# Nanobody design against a GNAT family N-acetyltransferase

The target is a GNAT family N-acetyltransferase from Oceanospirillales.

Target sequence: MTLAQRPPFHEFLHLSDGVLALRHKCYLQGKAAMDRVPAYLFSIVHIASDQLIGEIDLRLEPTEYLQQYGGQMGYHIDTAYRGHRFAVRACLLLQEVAHTHGMTELWITCNPDNLASRRTCELIGATYVNKVKVPFASELYWRGDRFKCRYLWDLTQQHYMPA

Starting nanobody, numbered sequentially rather than by an antibody scheme: QVQLQESGGGLVQAGGSLRLSCTASGRTFINIDIGWFRQAPGKEREFVATVNVYTGRTDYADSVKGRFTISRDNAKNTVYLQMNSLKPEDTAVYYCAANRWGYGDDEEVYDYWGQGTQVTVSS

The predicted pose of the binder on its target:
């Protein structure tokens, strides 16, 4: 097969909702030898304070491992900035990136006891699918994860901040 | 925080071998690639090798494949770079680095860096 090429990354210079902006941090090229897929990594900027408050990534290939266990989106919000639905805003801003790549859905996973992440999935309009057991032979198991709640985010429509 | 400490650098004759160590402390081994980079005088820092500390998967720069081997000892929180068949062009400061994103050959993703250890290969 002749398509060992990396997917074309795009520049996103104006990903913002007026409260947060996503600023390019890195194009993650993927590496088959490391079981990694291509991904965007963005810094999350809180505009009013001009502070970097976290990171968010979007993985571009929905491998079976990512669909079942790892998820296609991950984020971290610094502790001082939690409780403001900033994760919800950051996820919603990724819709433009996903749409640019022709993605019609994303799989998102979180640990069952991570109530904040599960609430974020609900608030962005993702649908709970099921809970799965993390395989013993996986990287996630050795991180300490035992189960994942799986959410499917339908991107054939635009999602907005809830009221 | 992750803190990284390199050791094992020094002077060696061409054709010789050297083993570098990188000992990690803090929040290590969870979803982290540990890698080696090097910087020769007047050149940009370049990727050498990486290992995922959980899966053991590795990758190497073309210039070192077959001569260098990266490995890990999780009990000691240590990653090793075995450097065989050393050449004068391997002379550089070698840096250990950690990246929590799992994408091993781009220095922009490495958030944590050691202080570096000098390797000098004489002809």
């Amino acid at each position: 097969m002749t398509l060992a090429q990396r997917p074309p990354f795009h520049e996103f210079l104006h990903l913002s909702d007026g409260v947060l902006a996503l600023r390019h941090k890195c194009y993650l090229q993927g590496k088959a030898a490391m079981d990694r897929v291509p991904a965007y990594l963005f810094s999350i900027v809180h505009i009013a304070s001009d502070q970097l408050i976290g990171e968010i990534d979007l993985r571009l290939e929905p491998t079976e491992y990512l669909q079942q266990y790892g998820g296609q989106m991950g984020y971290h919000i610094d502790t001082a900035y939690r409780g403001h639905r900033f994760a919800v805003r950051a996820c919603l801003l990724l819709q433009e990136v996903a749409h640019t790549h022709g993605m019609t859905e994303l799989w998102i996973t979180c640990n069952p006891d991570n109530l904040a992440s599960r609430r974020t999935c609900e608030l962005i309009g993702a649908t709970y699918v099921n809970k799965v057991k993390v395989p013993f032979a996986s990287e996630l198991y050795w991180r300490g994860d035992r189960f994942k709640c799986r959410y499917l985010w339908d991107l054939t429509q635009q999602h907005y901040m809830p009221a | 925080q992750v803190q990284l400490q390199e050791s094992g650098g020094g002077l060696v004759q061409a054709g010789g071998s050297l083993r570098l160590s990188c000992t990690a402390s803090g929040r290590t081994f969870i979803n982290i690639d540990i890698g080696w980079f090097r910087q020769a005088p007047g050149k940009e820092r370049e990727f050498v090798a990486t290992v995922n500390v959980y899966t053991g998967r590795t990758d190497y720069a073309d210039s070192v494949k077959g001569r260098f081997t990266i490995s890990r000892d999780n009990a000691k929180n240590t990653v090793y770079l075995q450097m065989n068949s050393l050449k004068p062009e391997d002379t550089a400061v070698y840096y250990c680095a950690a990246n929590r994103w799992g994408y091993g050959d781009d220095e922009e993703v490495y958030d944590y860096w050691g202080q570096g250890t000098q390797v000098t290969v004489s002809s």

All structures and binding effects here are computed predictions, not measurements.

## Positions across the binder's CDR loops

Step 1, D59P+G102P, puts prolines into CDR2 and CDR3. The starting design has no reliably modelled pose, so its Asp59 and Gly102 have no known partners. Set against the start, the variant is predicted to be a weaker binder. It has no dependable pose either, so contacts cannot explain the result.

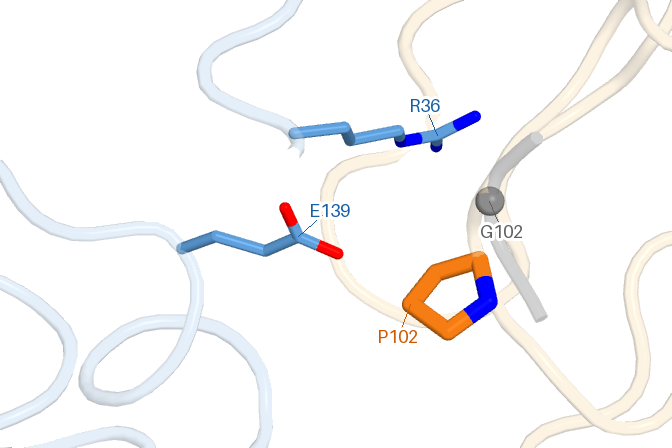
G102P near target Arg36 and Glu139, with the old side chain in gray, the new one in orange and target residues in blue. The close-ups each come from a single predicted structure, whose polar contacts are dashed; the description keeps to bonds found in a majority of the models.

Step 2, Y54D+D59E, swaps an aromatic ring for an acid and lengthens an existing acid, both at CDR2 positions with unknown contacts. The variant's predicted engagement with the target fades relative to the start. Its placement remains uncertain, leaving the cause open.

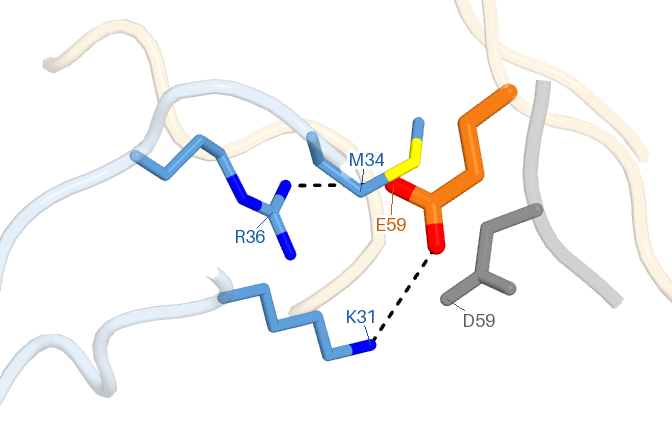
D59E with target Lys31, Met34 and Arg36.

Step 3, N31Y+G102M, brings larger, more hydrophobic side chains to CDR1 and CDR3, where neither old residue has an assignable contact. The modelled effect on binding is a probable impairment. Again no trustworthy pose emerges, and the start remains the best design so far.

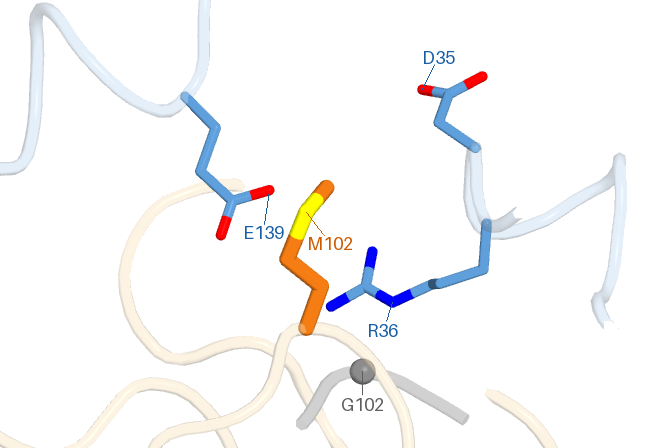
G102M with target Asp35, Arg36 and Glu139.

Step 4, D106Y, replaces a CDR3 aspartate that has no known partner. The prediction is a far better binder, and the change is carried forward. The complex now has a defined pose, in which binder Tyr106 lies against target Cys26, Leu28 and Gln29 and hydrogen bonds to the Gln29 backbone. A ring probably covers this partly nonpolar surface much better than a small, charged side chain can.

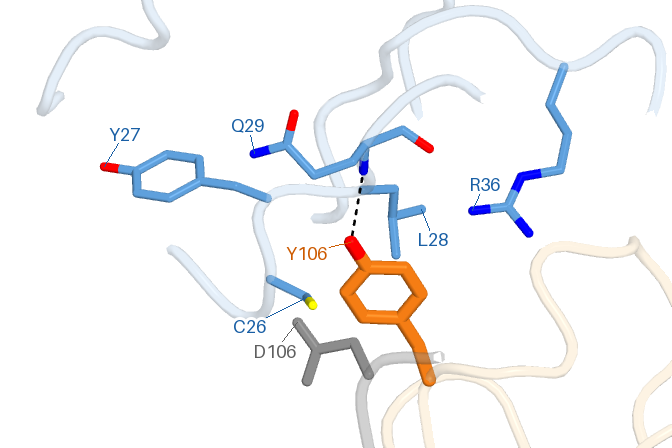
D106Y with target Cys26, Tyr27, Leu28, Gln29 and Arg36.

## CDR3 and its partners

Step 5, R100N, changes a binder arginine whose backbone hydrogen bonds to target Arg143. With the D106Y design as the baseline, predicted affinity stays about level, and the change is not kept. Asn100 only grazes Arg143, which suggests that neither the earlier bond nor the arginine's charge contributes much here.

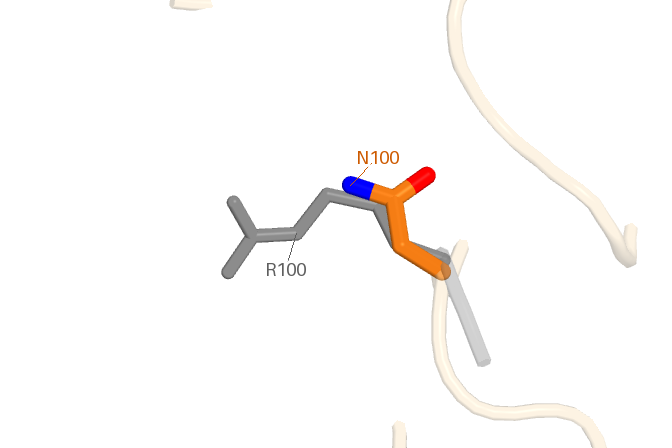
R100N, with no target residue close enough to be drawn.

Step 6, D105A, removes an acid that forms salt bridges with target Lys31 and Arg36. Set against the best design so far, the variant is predicted to be a roughly equivalent binder, so Asp105 stays.

Ala105 makes no lasting contact, and binder Trp101 loses its backbone hydrogen bond to target Arg59. However, binder Arg100 gains a salt bridge to target Glu55 and contact with His76, while binder Arg57 bonds to the backbone of target Ala33. These gains may offset the losses.

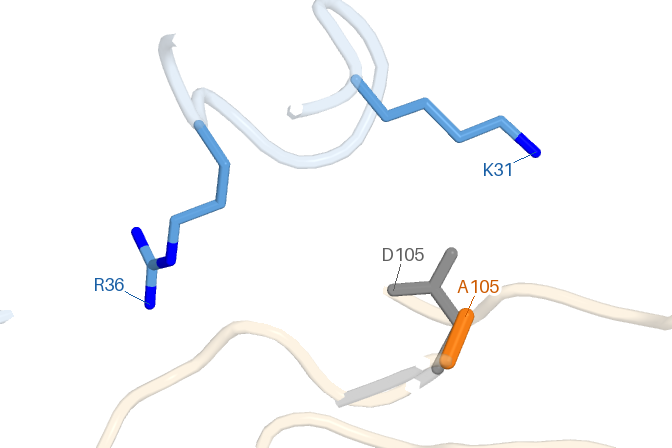
D105A with target Lys31 and Arg36.

Step 7, G104K+D105S, replaces the same acid along with binder Gly104, which brushes target Arg36. The variant's modelled engagement fades sharply, and it no longer settles into a reliable pose. Since alanine is tolerated at 105, suspicion falls on Lys104, which adds bulk and positive charge beside a target arginine. Neither change is tested alone, however.

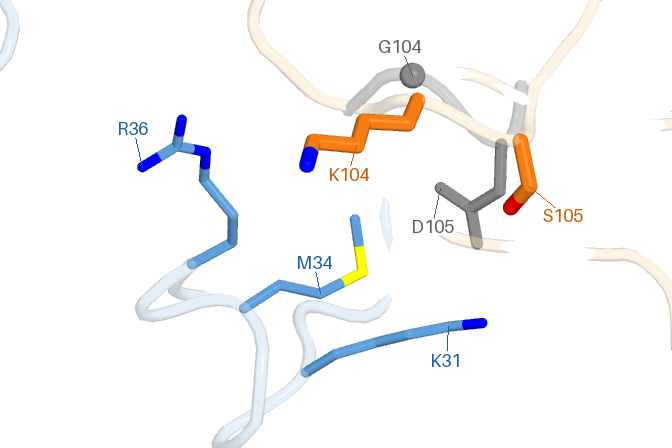
G104K+D105S with target Lys31, Met34 and Arg36.

Step 8, Y103P+Y106D, changes two binder tyrosines. Tyr103 rests on target Leu28 and Arg36 and hydrogen bonds to the Val37 backbone, while Tyr106 covers target Cys26, Leu28 and Gln29. The computed effect on binding is a severe impairment, with no dependable pose. Undoing step 4 could account for this by itself, so the cost of the proline is unknown.

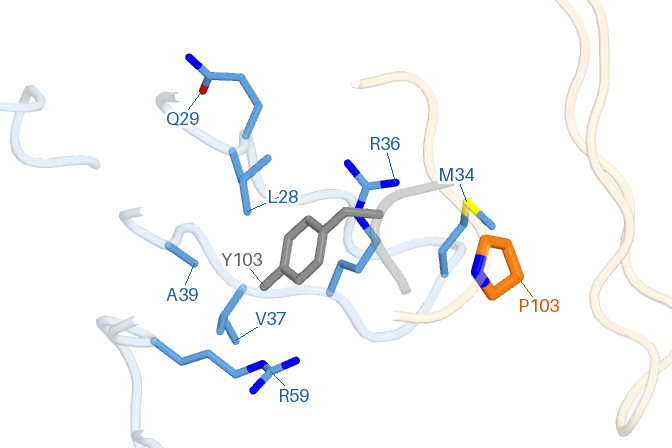
Y103P, with the variant laid onto the earlier design's pose, among target residues including Leu28, Arg36 and Val37.

## CDR2 and the CDR3 aromatics

Step 9, Y54L+Y106F, replaces binder Tyr54, which leans on target Trp142 and Arg143, and strips the hydroxyl from Tyr106, which bonds to the backbone of target Gln29. The prediction is a far worse binder.

Phe106 keeps the ring's packing but loses the hydrogen bond. Leu54 merely skims target Glu139, and binder Ile32 leaves target Arg143. New contacts from binder Arg100 to target His76, and from binder Trp101 to target Glu55 and Gly74, apparently do not compensate. The missing ring, the missing hydroxyl or both may be responsible.

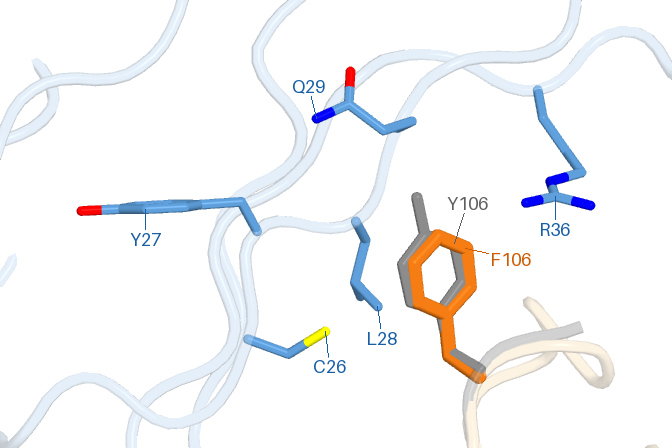
Y106F with target Cys26, Tyr27, Leu28, Gln29 and Arg36.

Step 10, T55W+D59L, makes CDR2 more hydrophobic. Binder Thr55 lightly touches target Glu139, and binder Asp59 forms a salt bridge with target Lys31 while resting on Met34. Relative to the best design so far, the pair lowers predicted affinity.

Trp55 reaches target Arg143, and Leu59 keeps the Met34 contact without the salt bridge. The pose shifts, so that binder Arg57, Arg100 and Trp101 gain contacts with target Glu139, Asp78 and Lys25, respectively. Meanwhile binder Ile32, Asn52 and Tyr54 lose their respective links to target Arg143, Glu139 and Trp142. The lost bridge and the disturbed fit on this helix may outweigh the gains.

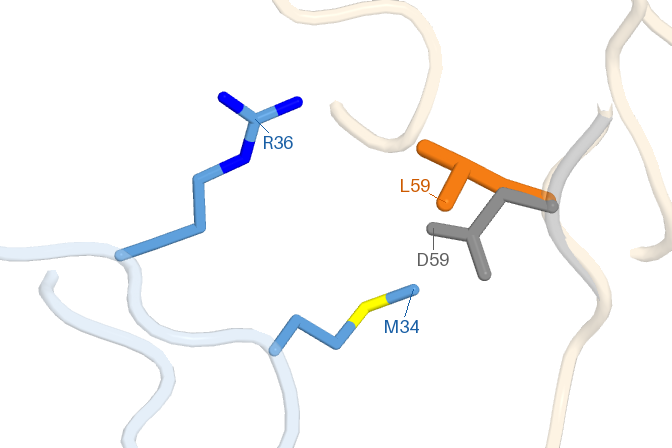
D59L near target Met34 and Arg36, with the old binder laid onto the new pose.

Step 11, W101L+V109F, shrinks one CDR3 side chain and enlarges another. Trp101 sits against target Leu28, Leu41 and Asp57, with its backbone bonded to target Arg59, and Val109 also touches Leu28. Set against the best design so far, the variant is predicted to be a much weaker binder, and it cannot be placed reliably. Leucine may leave a gap, or phenylalanine may crowd Leu28.

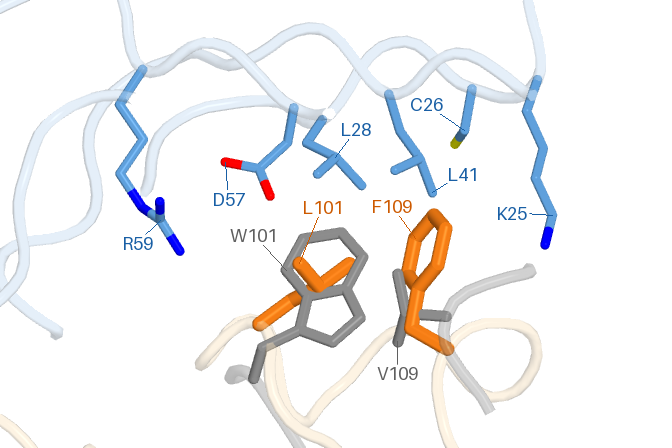
W101L+V109F with target Lys25, Cys26, Leu28, Leu41, Asp57 and Arg59.

Step 12, D59W, changes only the binder aspartate that pairs with target Lys31 and touches Met34. The variant's engagement is expected to fade greatly.

Trp59 still meets Met34 but cannot form the salt bridge. In CDR3, Trp101 loses its contacts with target Asp57 and Arg59, and Glu108 loses its backbone bond to target Lys25. A short acid seems to suit binder position 59. That fits the proline, glutamate and leucine variants too, although each carries a second change.

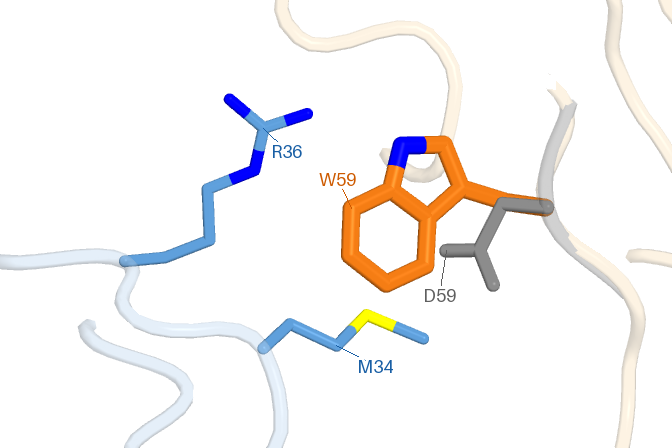
D59W near target Met34 and Arg36, with the old binder laid onto the new pose.

## The target's helix and strands

Step 13, I32K+T55I, changes binder Ile32, which lies against target Arg143, and Thr55, which just reaches target Glu139. The modelled effect on binding is a probable improvement, and both changes join D106Y in the best design so far.

Lys32 forms a salt bridge with Glu139, and both new side chains pack against that glutamate. Charge pairing and closer packing plausibly help, though their shares cannot be separated. CDR3 also adjusts: Arg100 gains a salt bridge to target Glu55 and contact with His76, and Trp101 meets target Tyr75. The backbone bonds of binder Trp101 and Glu108 disappear, as does the bridge from Asp105 to target Lys31.

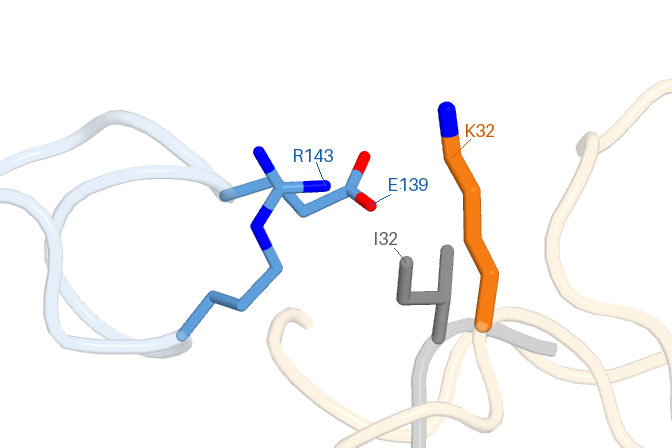
I32K with target Glu139 and Arg143.

Step 14, N31V+W101K, replaces binder Asn31, which has no persistent contact, and Trp101, now lying against target Leu41, Glu55, Asp57 and Tyr75. The prediction is a better binder, and both changes are kept.

Lys101 packs against Leu41 and Glu55 and takes over the Glu55 salt bridge from binder Arg100. Binder Asp105 and Glu108 regain their links to target Lys31 and Lys25. Lysine may fit because it combines a nonpolar stem with a charged tip, which the leucine of step 11 lacks. Val31 has no steady partner, but an indirect contribution cannot be excluded.

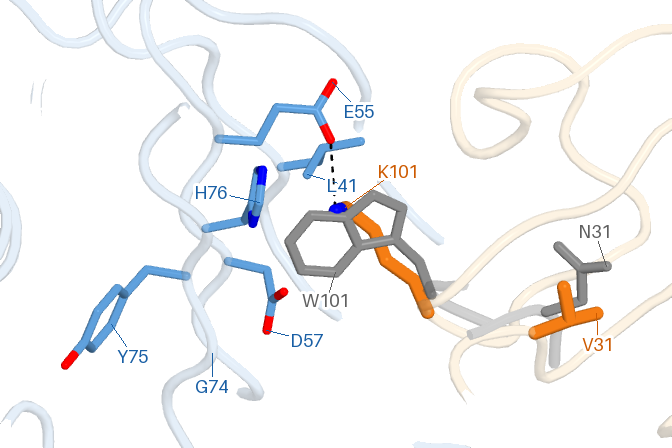
N31V+W101K with target Leu41, Glu55, Asp57, Gly74, Tyr75 and His76.

Step 15, F29L, trims a CDR1 residue that has only glancing contact with target Arg143. Against the best design so far, it keeps predicted affinity near baseline and is not adopted. Leu29 touches Arg143 just as lightly, so the ring probably adds little to the interface.

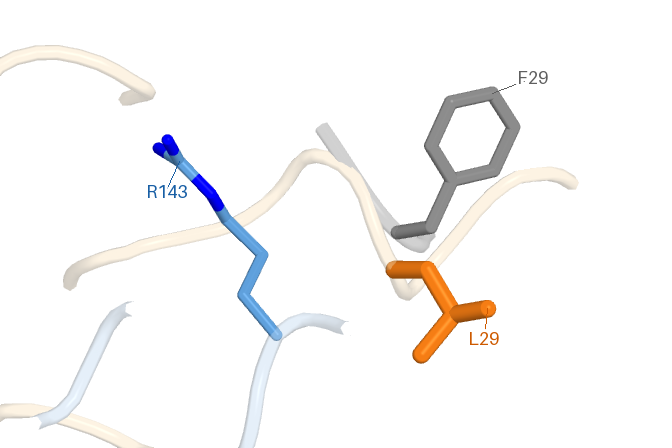
F29L with target Arg143.

Step 16, E108P, replaces a CDR3 glutamate that rests on target Cys26 and hydrogen bonds through its backbone to target Lys25. Set against the best design so far, the variant is predicted to be a far weaker binder, with no reliable pose. Proline lacks an amide hydrogen and restricts the backbone, so it may break that bond or distort the loop.

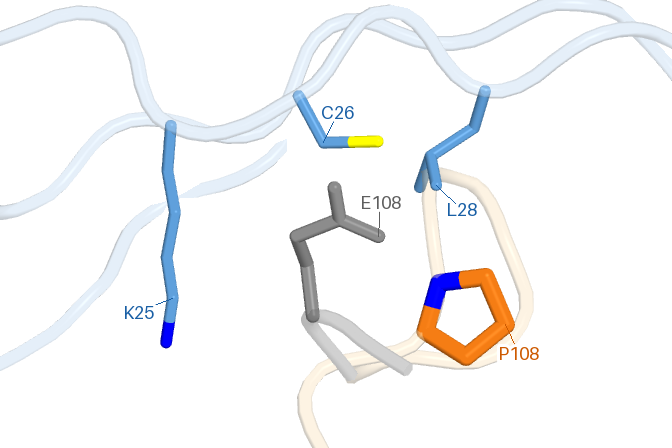
E108P near target Lys25, Cys26 and Leu28, with the variant laid onto the earlier design's pose.

## The whole interface

The best design overall comes from step 14 and carries N31V+I32K+T55I+W101K+D106Y. It is predicted to bind far better than the start, with a confidently modelled interface.

Final sequence: QVQLQESGGGLVQAGGSLRLSCTASGRTFIVKDIGWFRQAPGKEREFVATVNVYIGRTDYADSVKGRFTISRDNAKNTVYLQMNSLKPEDTAVYYCAANRKGYGDYEEVYDYWGQGTQVTVSS

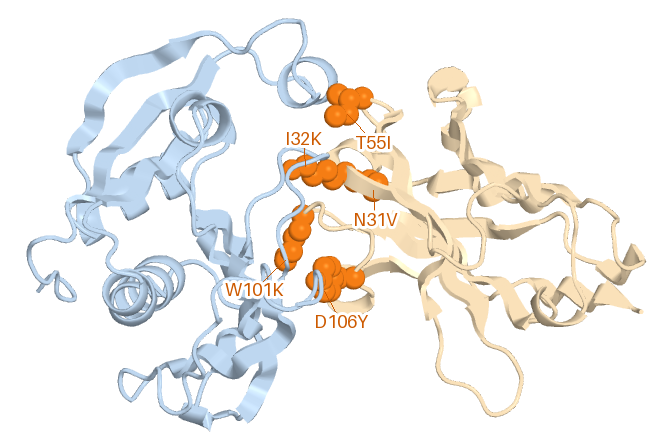
The final complex, with the target in pale blue, the binder in pale orange and side chains that differ from the start as orange spheres.

The predictions most clearly favor tyrosine at binder position 106, covering target Cys26, Leu28 and Gln29 and bonding to the backbone there. Binder Tyr103 and Val109 add packing around Leu28.

They also favor matched charges: a short acid at binder position 59 for target Lys31, and lysines at 32 and 101 for target Glu139 and Glu55. Support for each lysine comes from a paired change. On the target's helix, the favored design places an aromatic Tyr54 against Trp142 and Arg143, with binder Asn52 hydrogen bonding to Glu139 and Ile55 packing against it.

Binder positions 29, 100 and 105 tolerate the single changes tried. The predictions argue against proline at 108, tryptophan at 59 and a return to aspartate at 106. Less certainly, they also disfavor lysine at 104, proline elsewhere in CDR3 and other replacements of the interface tyrosines.